# Swapping side chains on a minibinder for a CdiI domain protein

The starting design is a 70-residue minibinder whose three helices all rest against its target, a CdiI immunity protein domain-containing protein from Alysiella filiformis.

Target sequence: MFFTHLNDFFEMLNHPSVELDEWYLADFIEQNVDVLQSHQAFDILVQFVSYLLQHDYGDFEYEIRTIIAALKRQADTNEIFWTEVQQNQFNHYFQAA

Starting design: MSPEEEEALRRALERREEILRAPSVAEQKRLLLELIEEYQNGPPVYKPFIRQVIFQFVDFMIRLLLSSNQ

Computed backbone of the complex, before any changes:
Amino acid sequence: MFFTHLNDFFEMLNHPSVELDEWYLADFIEQNVDVLQSHQAFDILVQFVSYLLQHDYGDFEYEIRTIIAALKRQADTNEIFWTEVQQNQFNHYFQAA
Amino acid sequence: MSPEEEEALRRALERREEILRAPSVAEQKRLLLELIEEYQNGPPVYKPFIRQVIFQFVDFMIRLLLSSNQ
């Protein structure tokens, strides 16, 4: 569902005569990202990043970065995949390196 | 923390260090794709630790990849 809507969104952006509403990107995010559960958003984020790492993709940098940021925020809200002890150990090692 | 979780943390930190030491953007891409595959296909105990490493590199790698493709 998400990637079908994403493809439609980019097809719309590719039409040279498209008149974009001021809120076009915010509307896409509200309708397709902000409605996701945290685990859904992370799985979609991983699939999208995997695609971007394997393809040349430069025409819609602003839109891509904004969608990725929204997915990252949605995936990062309040669901804890590990304990506070594990989080502190990870943060300690990450900062020390 | 269980011994399995301690090993999972250690493995995730090793992957992070490999990405940080990578000599090129191409190698960083390869390592990140391997990390994503480990997240998707690996043992469930590893997923939370690998997820955090993926999160920490996403914005940096995307910014670099999009800039280098222009």

The binder's first helix lies along target Gln86, Gln89, Phe90, Tyr93 and Phe94. Its second follows a largely hydrophobic stripe of the target that includes Phe42, Val46, Ser50 and Leu53. Its third runs from target Phe81 and Trp82, past Phe42 and Lys72, to Glu61 and Arg65.

All structures and outcomes here come from computation, with nothing measured in the lab. Each trial makes one swap in the best design so far, called the reference.

## 1. What does I62V do on the third helix?

Result: Predicted stability is about the same, and the starting design remains the reference.

Binder Ile62 leans against target Arg65, while the shorter valine meets target Ile68 instead. Both side chains are branched and nonpolar, and they appear to make comparably useful contacts.

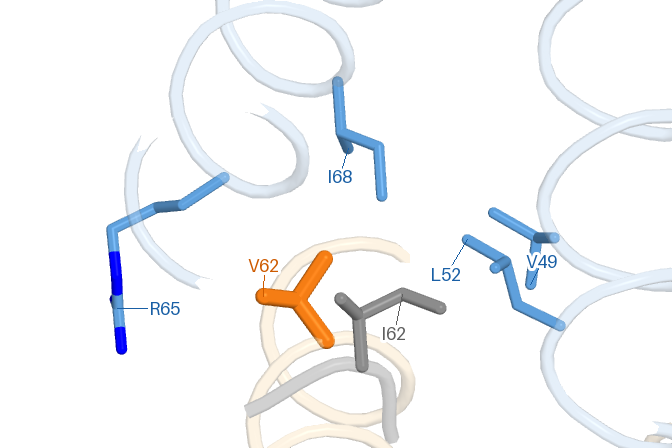
I62V beside target Val49, Leu52, Arg65 and Ile68, with the old side chain in gray, the new one in orange and target residues in blue. The close-ups each come from a single predicted structure, whose polar contacts are dashed; the text goes by what most predictions agree on, which may be fewer bonds.

## 2. How does removing a charge with R63A affect the complex?

Result: The swap is predicted to be neutral and is not kept.

Binder Arg63 has no lasting contact with the target, and alanine only grazes target Arg65. Removing a positive charge near another can relieve repulsion, but no such benefit shows here.

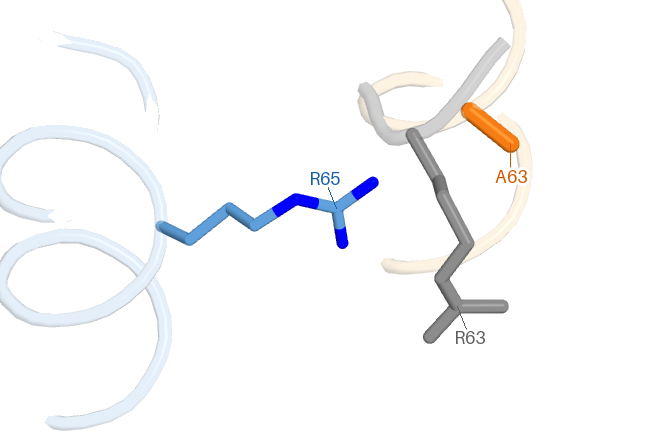
R63A with target Arg65.

## 3. What comes of the extra carbon in V53I?

Result: The modelled complex is about as stable as before, so binder Val53 stays.

Valine and isoleucine both sit against target Phe90 from the third helix. Either suits an aromatic neighbor, and the added carbon finds no new partner.

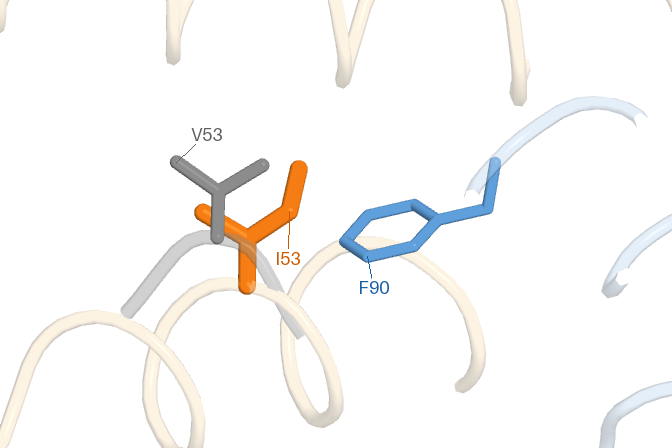
V53I next to target Phe90.

## 4. What happens when L13V shortens a side chain on the first helix?

Result: L13V is predicted neither to stabilize nor to destabilize the complex, and the reference stands.

Binder Leu13 touches target Tyr93, whereas valine makes no consistent contact. The hydrogen bond from binder Glu5 to target Gln86 also disappears. Neither interaction seems essential.

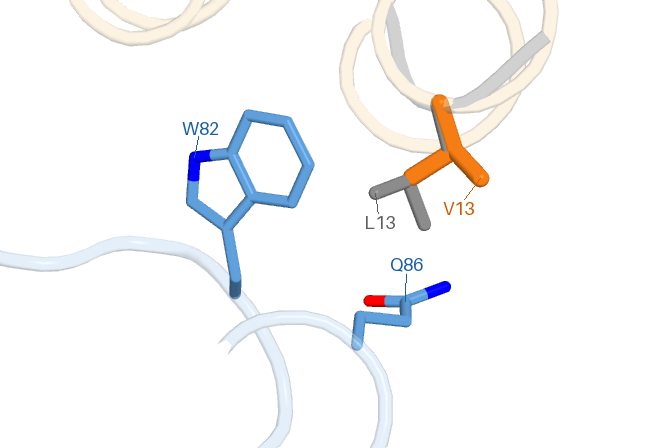
L13V with target Trp82 and Gln86, the old binder overlaid on the new pose.

## 5. How does glutamine compare with arginine in R51Q?

Result: The prediction hardly moves, and the binder keeps Arg51.

From the third helix, the arginine contacts target Phe42 and Phe81 and hydrogen-bonds to the backbone of target Ala75. Glutamine retains only Phe42. The contacts do not explain why these losses cost so little.

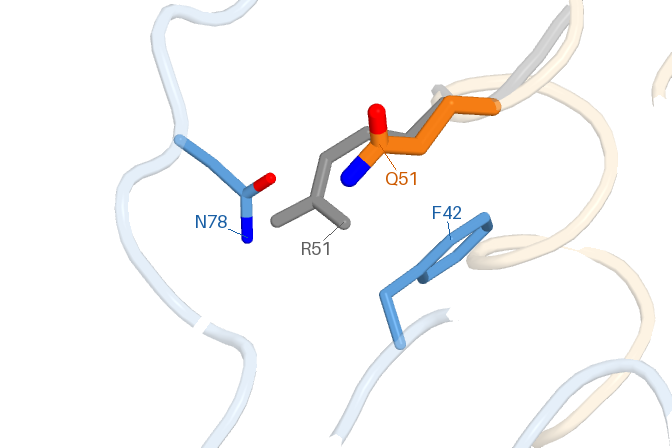
R51Q with target Phe42 and Asn78, the old binder superimposed on the new pose.

## 6. What does a polar ring bring in L13H?

Result: Computed stability is level with the reference, so the swap is dropped.

Like binder Leu13, histidine lies against target Tyr93. It also hydrogen-bonds to that residue's backbone and reaches target Phe94. Since leucine, valine and histidine fare alike despite different contacts, this looks like a tolerant position.

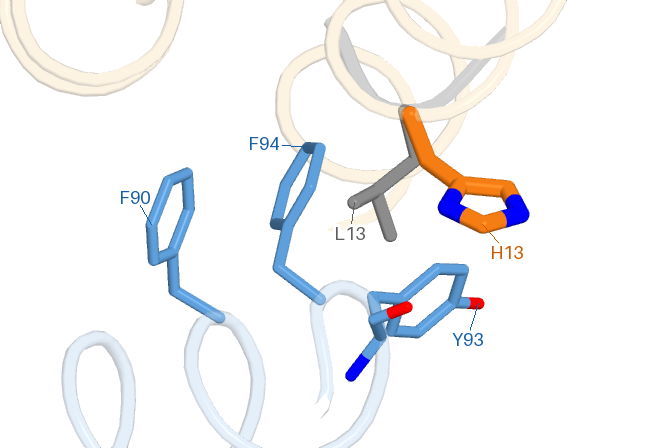
L13H alongside target Phe90, Tyr93 and Phe94.

## 7. What does M1W do at the binder's N-terminus?

Result: No real change in stability is predicted, and binder Met1 remains.

Methionine touches target Gln86 and Gln89. Tryptophan keeps Gln86 and trades Gln89 for target Trp82, while binder Glu5 loses its hydrogen bond to target Gln86. An aromatic pairing may be worth little at a chain end, which is often mobile.

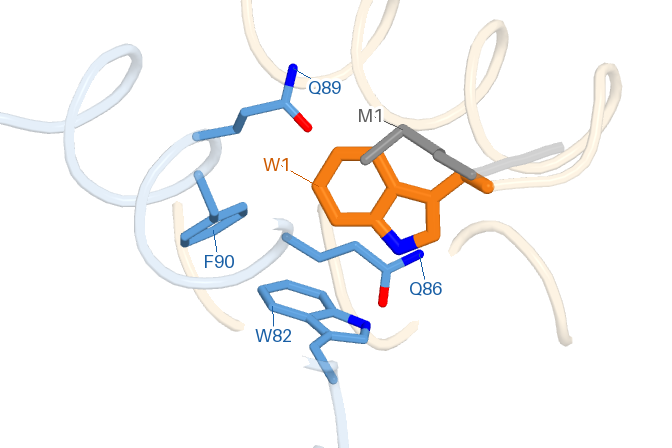
M1W near target Trp82, Gln86, Gln89 and Phe90.

## 8. How does S67H play out near the other end?

Result: The complex is predicted to be essentially unaffected, leaving the reference as it is.

Neither serine nor histidine at binder position 67 holds a contact with the target. A few contacts shift elsewhere, but the new ring itself has no partner.

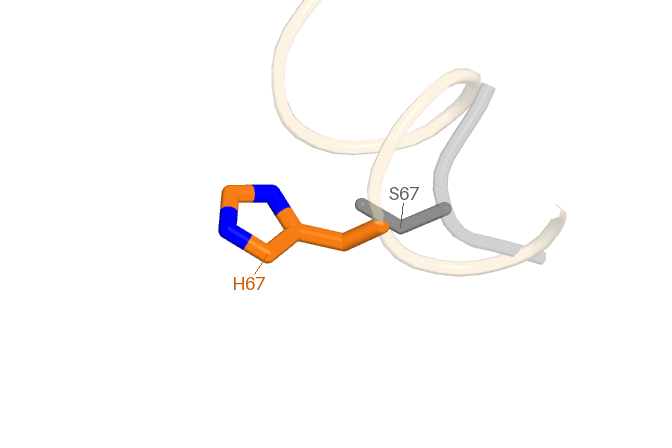
S67H with the old binder overlaid on the new pose and no target residue close enough to draw.

## 9. What follows when R16M trades a charge for a nonpolar chain?

Result: The two designs come out about even in predicted stability, and binder Arg16 is retained.

Arginine reaches from the first helix to target Phe94, while methionine spreads over target Phe90, Tyr93 and Phe94. Methionine generally suits aromatic rings, but broader coverage brings no net gain. The loss of binder Glu5's hydrogen bond may offset it, or this patch may contribute little.

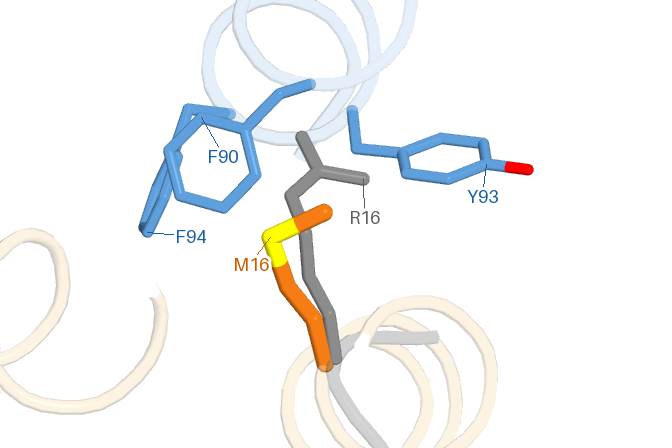
R16M with target Phe90, Tyr93 and Phe94, the old binder superimposed on the new pose.

## 10. What is the effect of removing a ring with F55L?

Result: F55L is predicted to stabilize the complex, and this design becomes the reference.

Binder Phe55, on the third helix, contacts target Phe42, Lys72 and Ala75. Leucine keeps only Phe42, and nearby binder Arg51 gains a hydrogen bond to target Ser38. Perhaps the smaller side chain lets the helix settle more comfortably, though the contacts alone do not establish this.

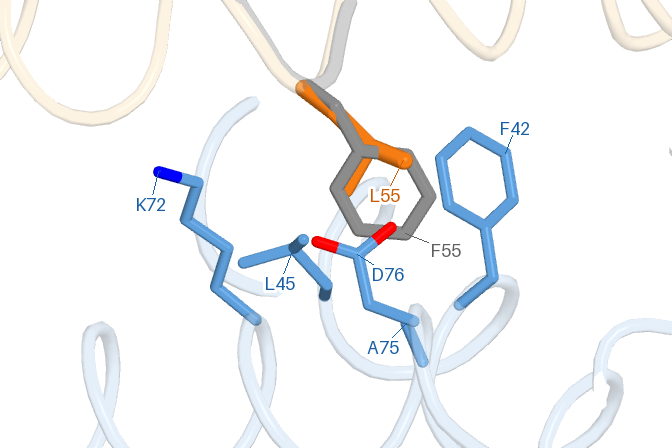
F55L among target Phe42, Leu45, Lys72, Ala75 and Asp76.

## 11. How does the complex respond to E6I?

Result: Its modelled stability holds steady, so the reference still carries F55L alone.

Binder Glu6, on the first helix, has no persistent target partner, and neither does isoleucine. A hydrophobic group has little to offer an interface unless it has a surface to cover.

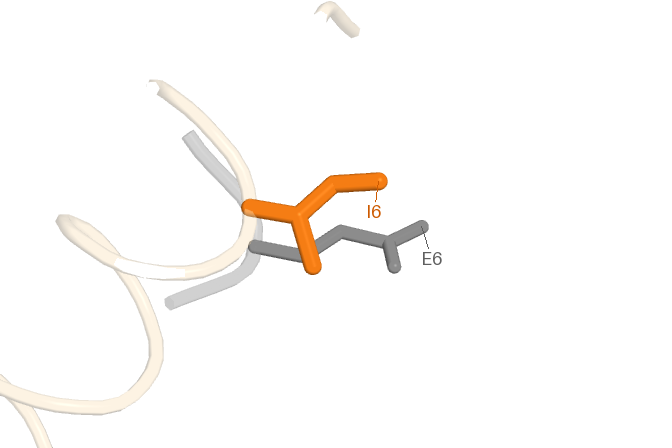
E6I, with no target residue near enough to be shown.

## 12. What happens when V58W adds bulk to the third helix?

Result: Tryptophan is predicted to stabilize the complex and joins F55L in the reference.

Before the swap, binder Val58 touches target Leu45 and Lys72. Tryptophan keeps both and extends to target Val49 and Ile68. Its broad ring probably covers nonpolar surface that valine cannot reach. Binder Tyr39 also gains a hydrogen bond to target Asp43, while binder Leu33 loses touch with target Ser50 and Gln54.

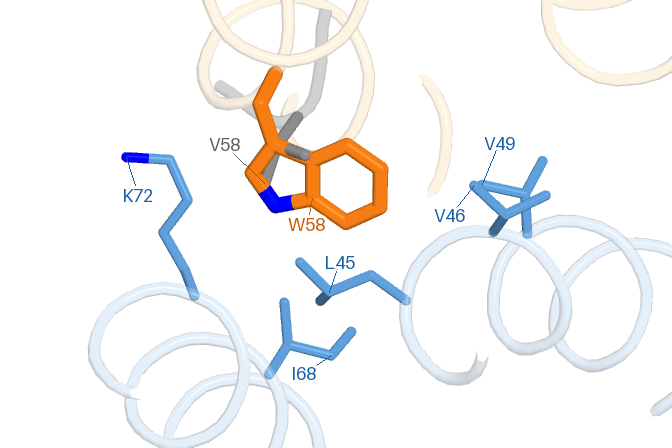
V58W with target Leu45, Val46, Val49, Ile68 and Lys72.

## 13. What does an unbranched chain do in I36M?

Result: This swap is predicted to stabilize the complex, and it is carried forward with F55L and V58W.

Binder Ile36, on the second helix, rests on target Val46 and Val49. Methionine holds these and adds target Ser50, its longer, flexible chain plausibly following the target helix more closely. Binder Lys29 also picks up a hydrogen bond to the backbone of target Leu53.

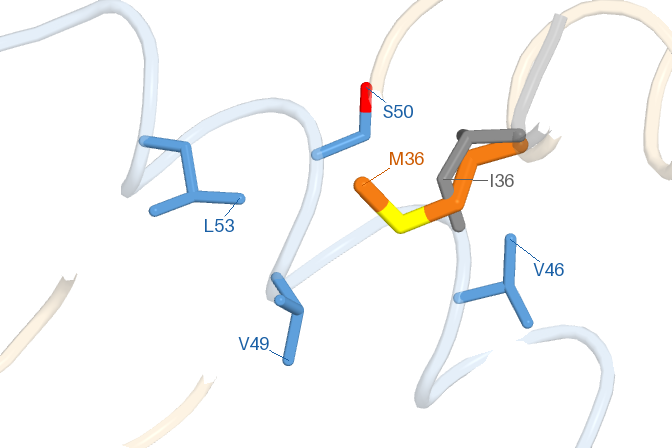
I36M facing target Val46, Val49, Ser50 and Leu53.

## 14. With Met36 in the binder, what does W58V do?

Result: Returning to valine is predicted to destabilize the complex greatly, so binder Trp58 stays.

In the reference, tryptophan spans target Leu45, Val49 and Lys72, but valine reaches only Lys72. A new contact between binder Met61 and target Val49 does not make up the difference. Tryptophan has now beaten valine in two backgrounds, supporting the idea that this hydrophobic site needs filling.

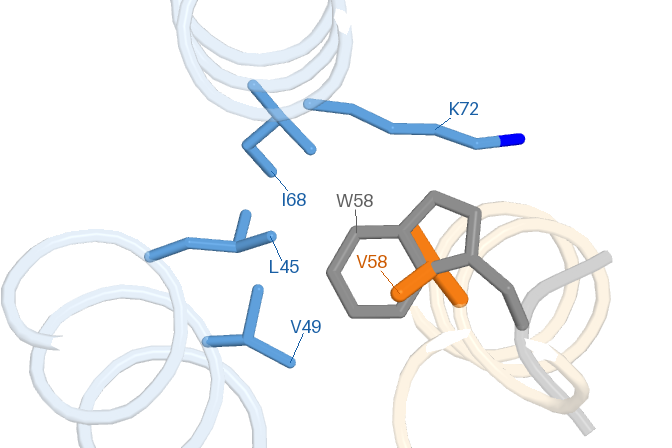
W58V with target Leu45, Val49, Ile68 and Lys72.

## 15. How does a negative charge fare in L66E?

Result: Predicted stability is little altered, and the binder keeps Leu66.

The leucine lies against target Glu61 and Arg65, whereas glutamate only brushes Arg65. Glutamate can pair with arginine, but no salt bridge appears in the model. Such pairings are often worth little near water, and target Glu61 could repel the new charge.

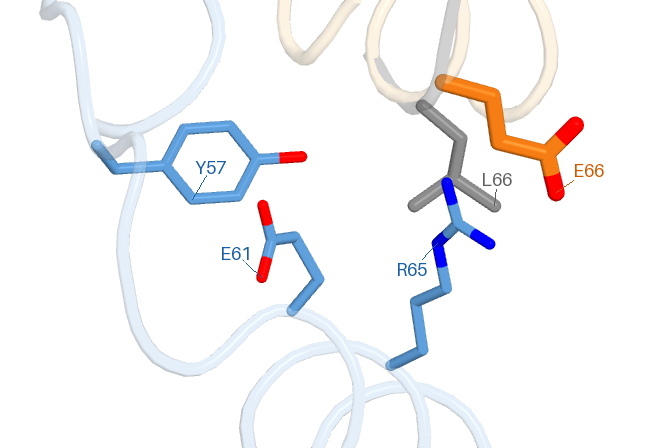
L66E near target Tyr57, Glu61 and Arg65.

## 16. What changes when L65I moves a branch point?

Result: The swap makes no appreciable difference to computed stability and is not adopted.

Binder Leu65 contacts target Leu52, Leu53 and Tyr57, and its backbone hydrogen-bonds to Tyr57. Isoleucine keeps the leucines but gives up Tyr57 for target Val49, while binder Met61 and Leu64 gain nonpolar contacts nearby. The gains and losses appear to balance.

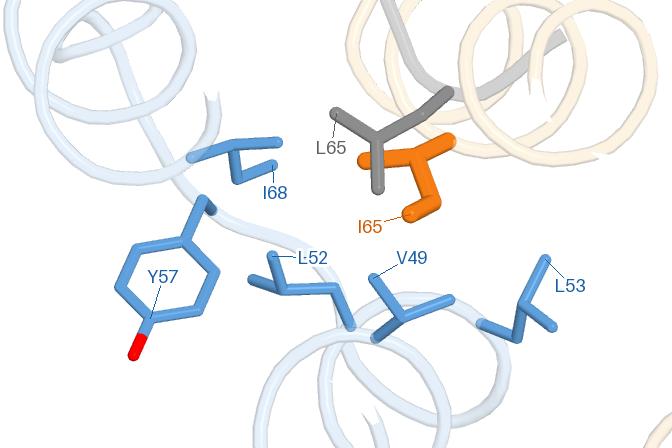
L65I among target Val49, Leu52, Leu53, Tyr57 and Ile68.

## What this target wants from a binder

The best design carries F55L, V58W and I36M. Together they are predicted to stabilize the complex greatly relative to the start, and the interface is modelled with confidence.

Final design: MSPEEEEALRRALERREEILRAPSVAEQKRLLLELMEEYQNGPPVYKPFIRQVILQFWDFMIRLLLSSNQ

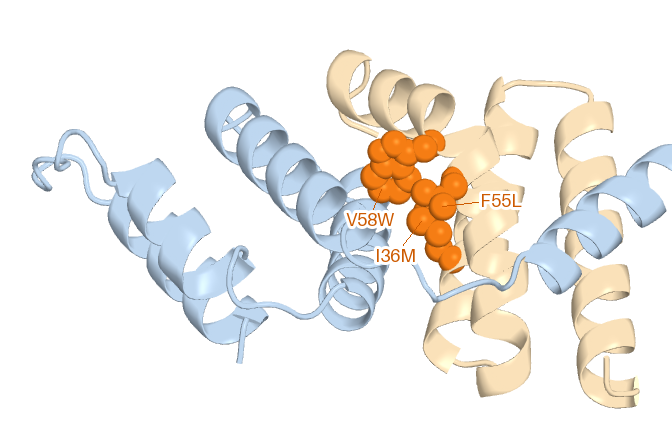
The final complex, with the target in pale blue, the binder in pale orange and the side chains changed by I36M, F55L and V58W as orange spheres.

The predictions favor a close nonpolar fit between the binder's second and third helices and the target stripe from Phe42 to Leu53. At binder position 58, they favor a large aromatic, tryptophan, reaching target Leu45, Val49 and Lys72. Binder position 36 does better with flexible methionine along target Val46, Val49 and Ser50, and position 55 with leucine against target Phe42.

Around this center, binder Tyr39 hydrogen-bonds to target Asp43, binder Lys29 hydrogen-bonds to the backbone of target Leu53, and binder Arg51 forms a salt bridge with target Glu79. Their individual worth is uncertain, and replacing Arg51 in the starting design is neutral. Binder positions 13, 16, 53, 62, 65 and 66 tolerate the alternatives tried.

The main thing to avoid is shrinking binder Trp58 to valine. Bulk does not help everywhere, however, since phenylalanine is less favorable than leucine at binder position 55. The predictions also offer no reward for the added contacts with target Phe90, Tyr93 and Phe94, or for swaps at binder positions 6 and 67, which do not engage the target.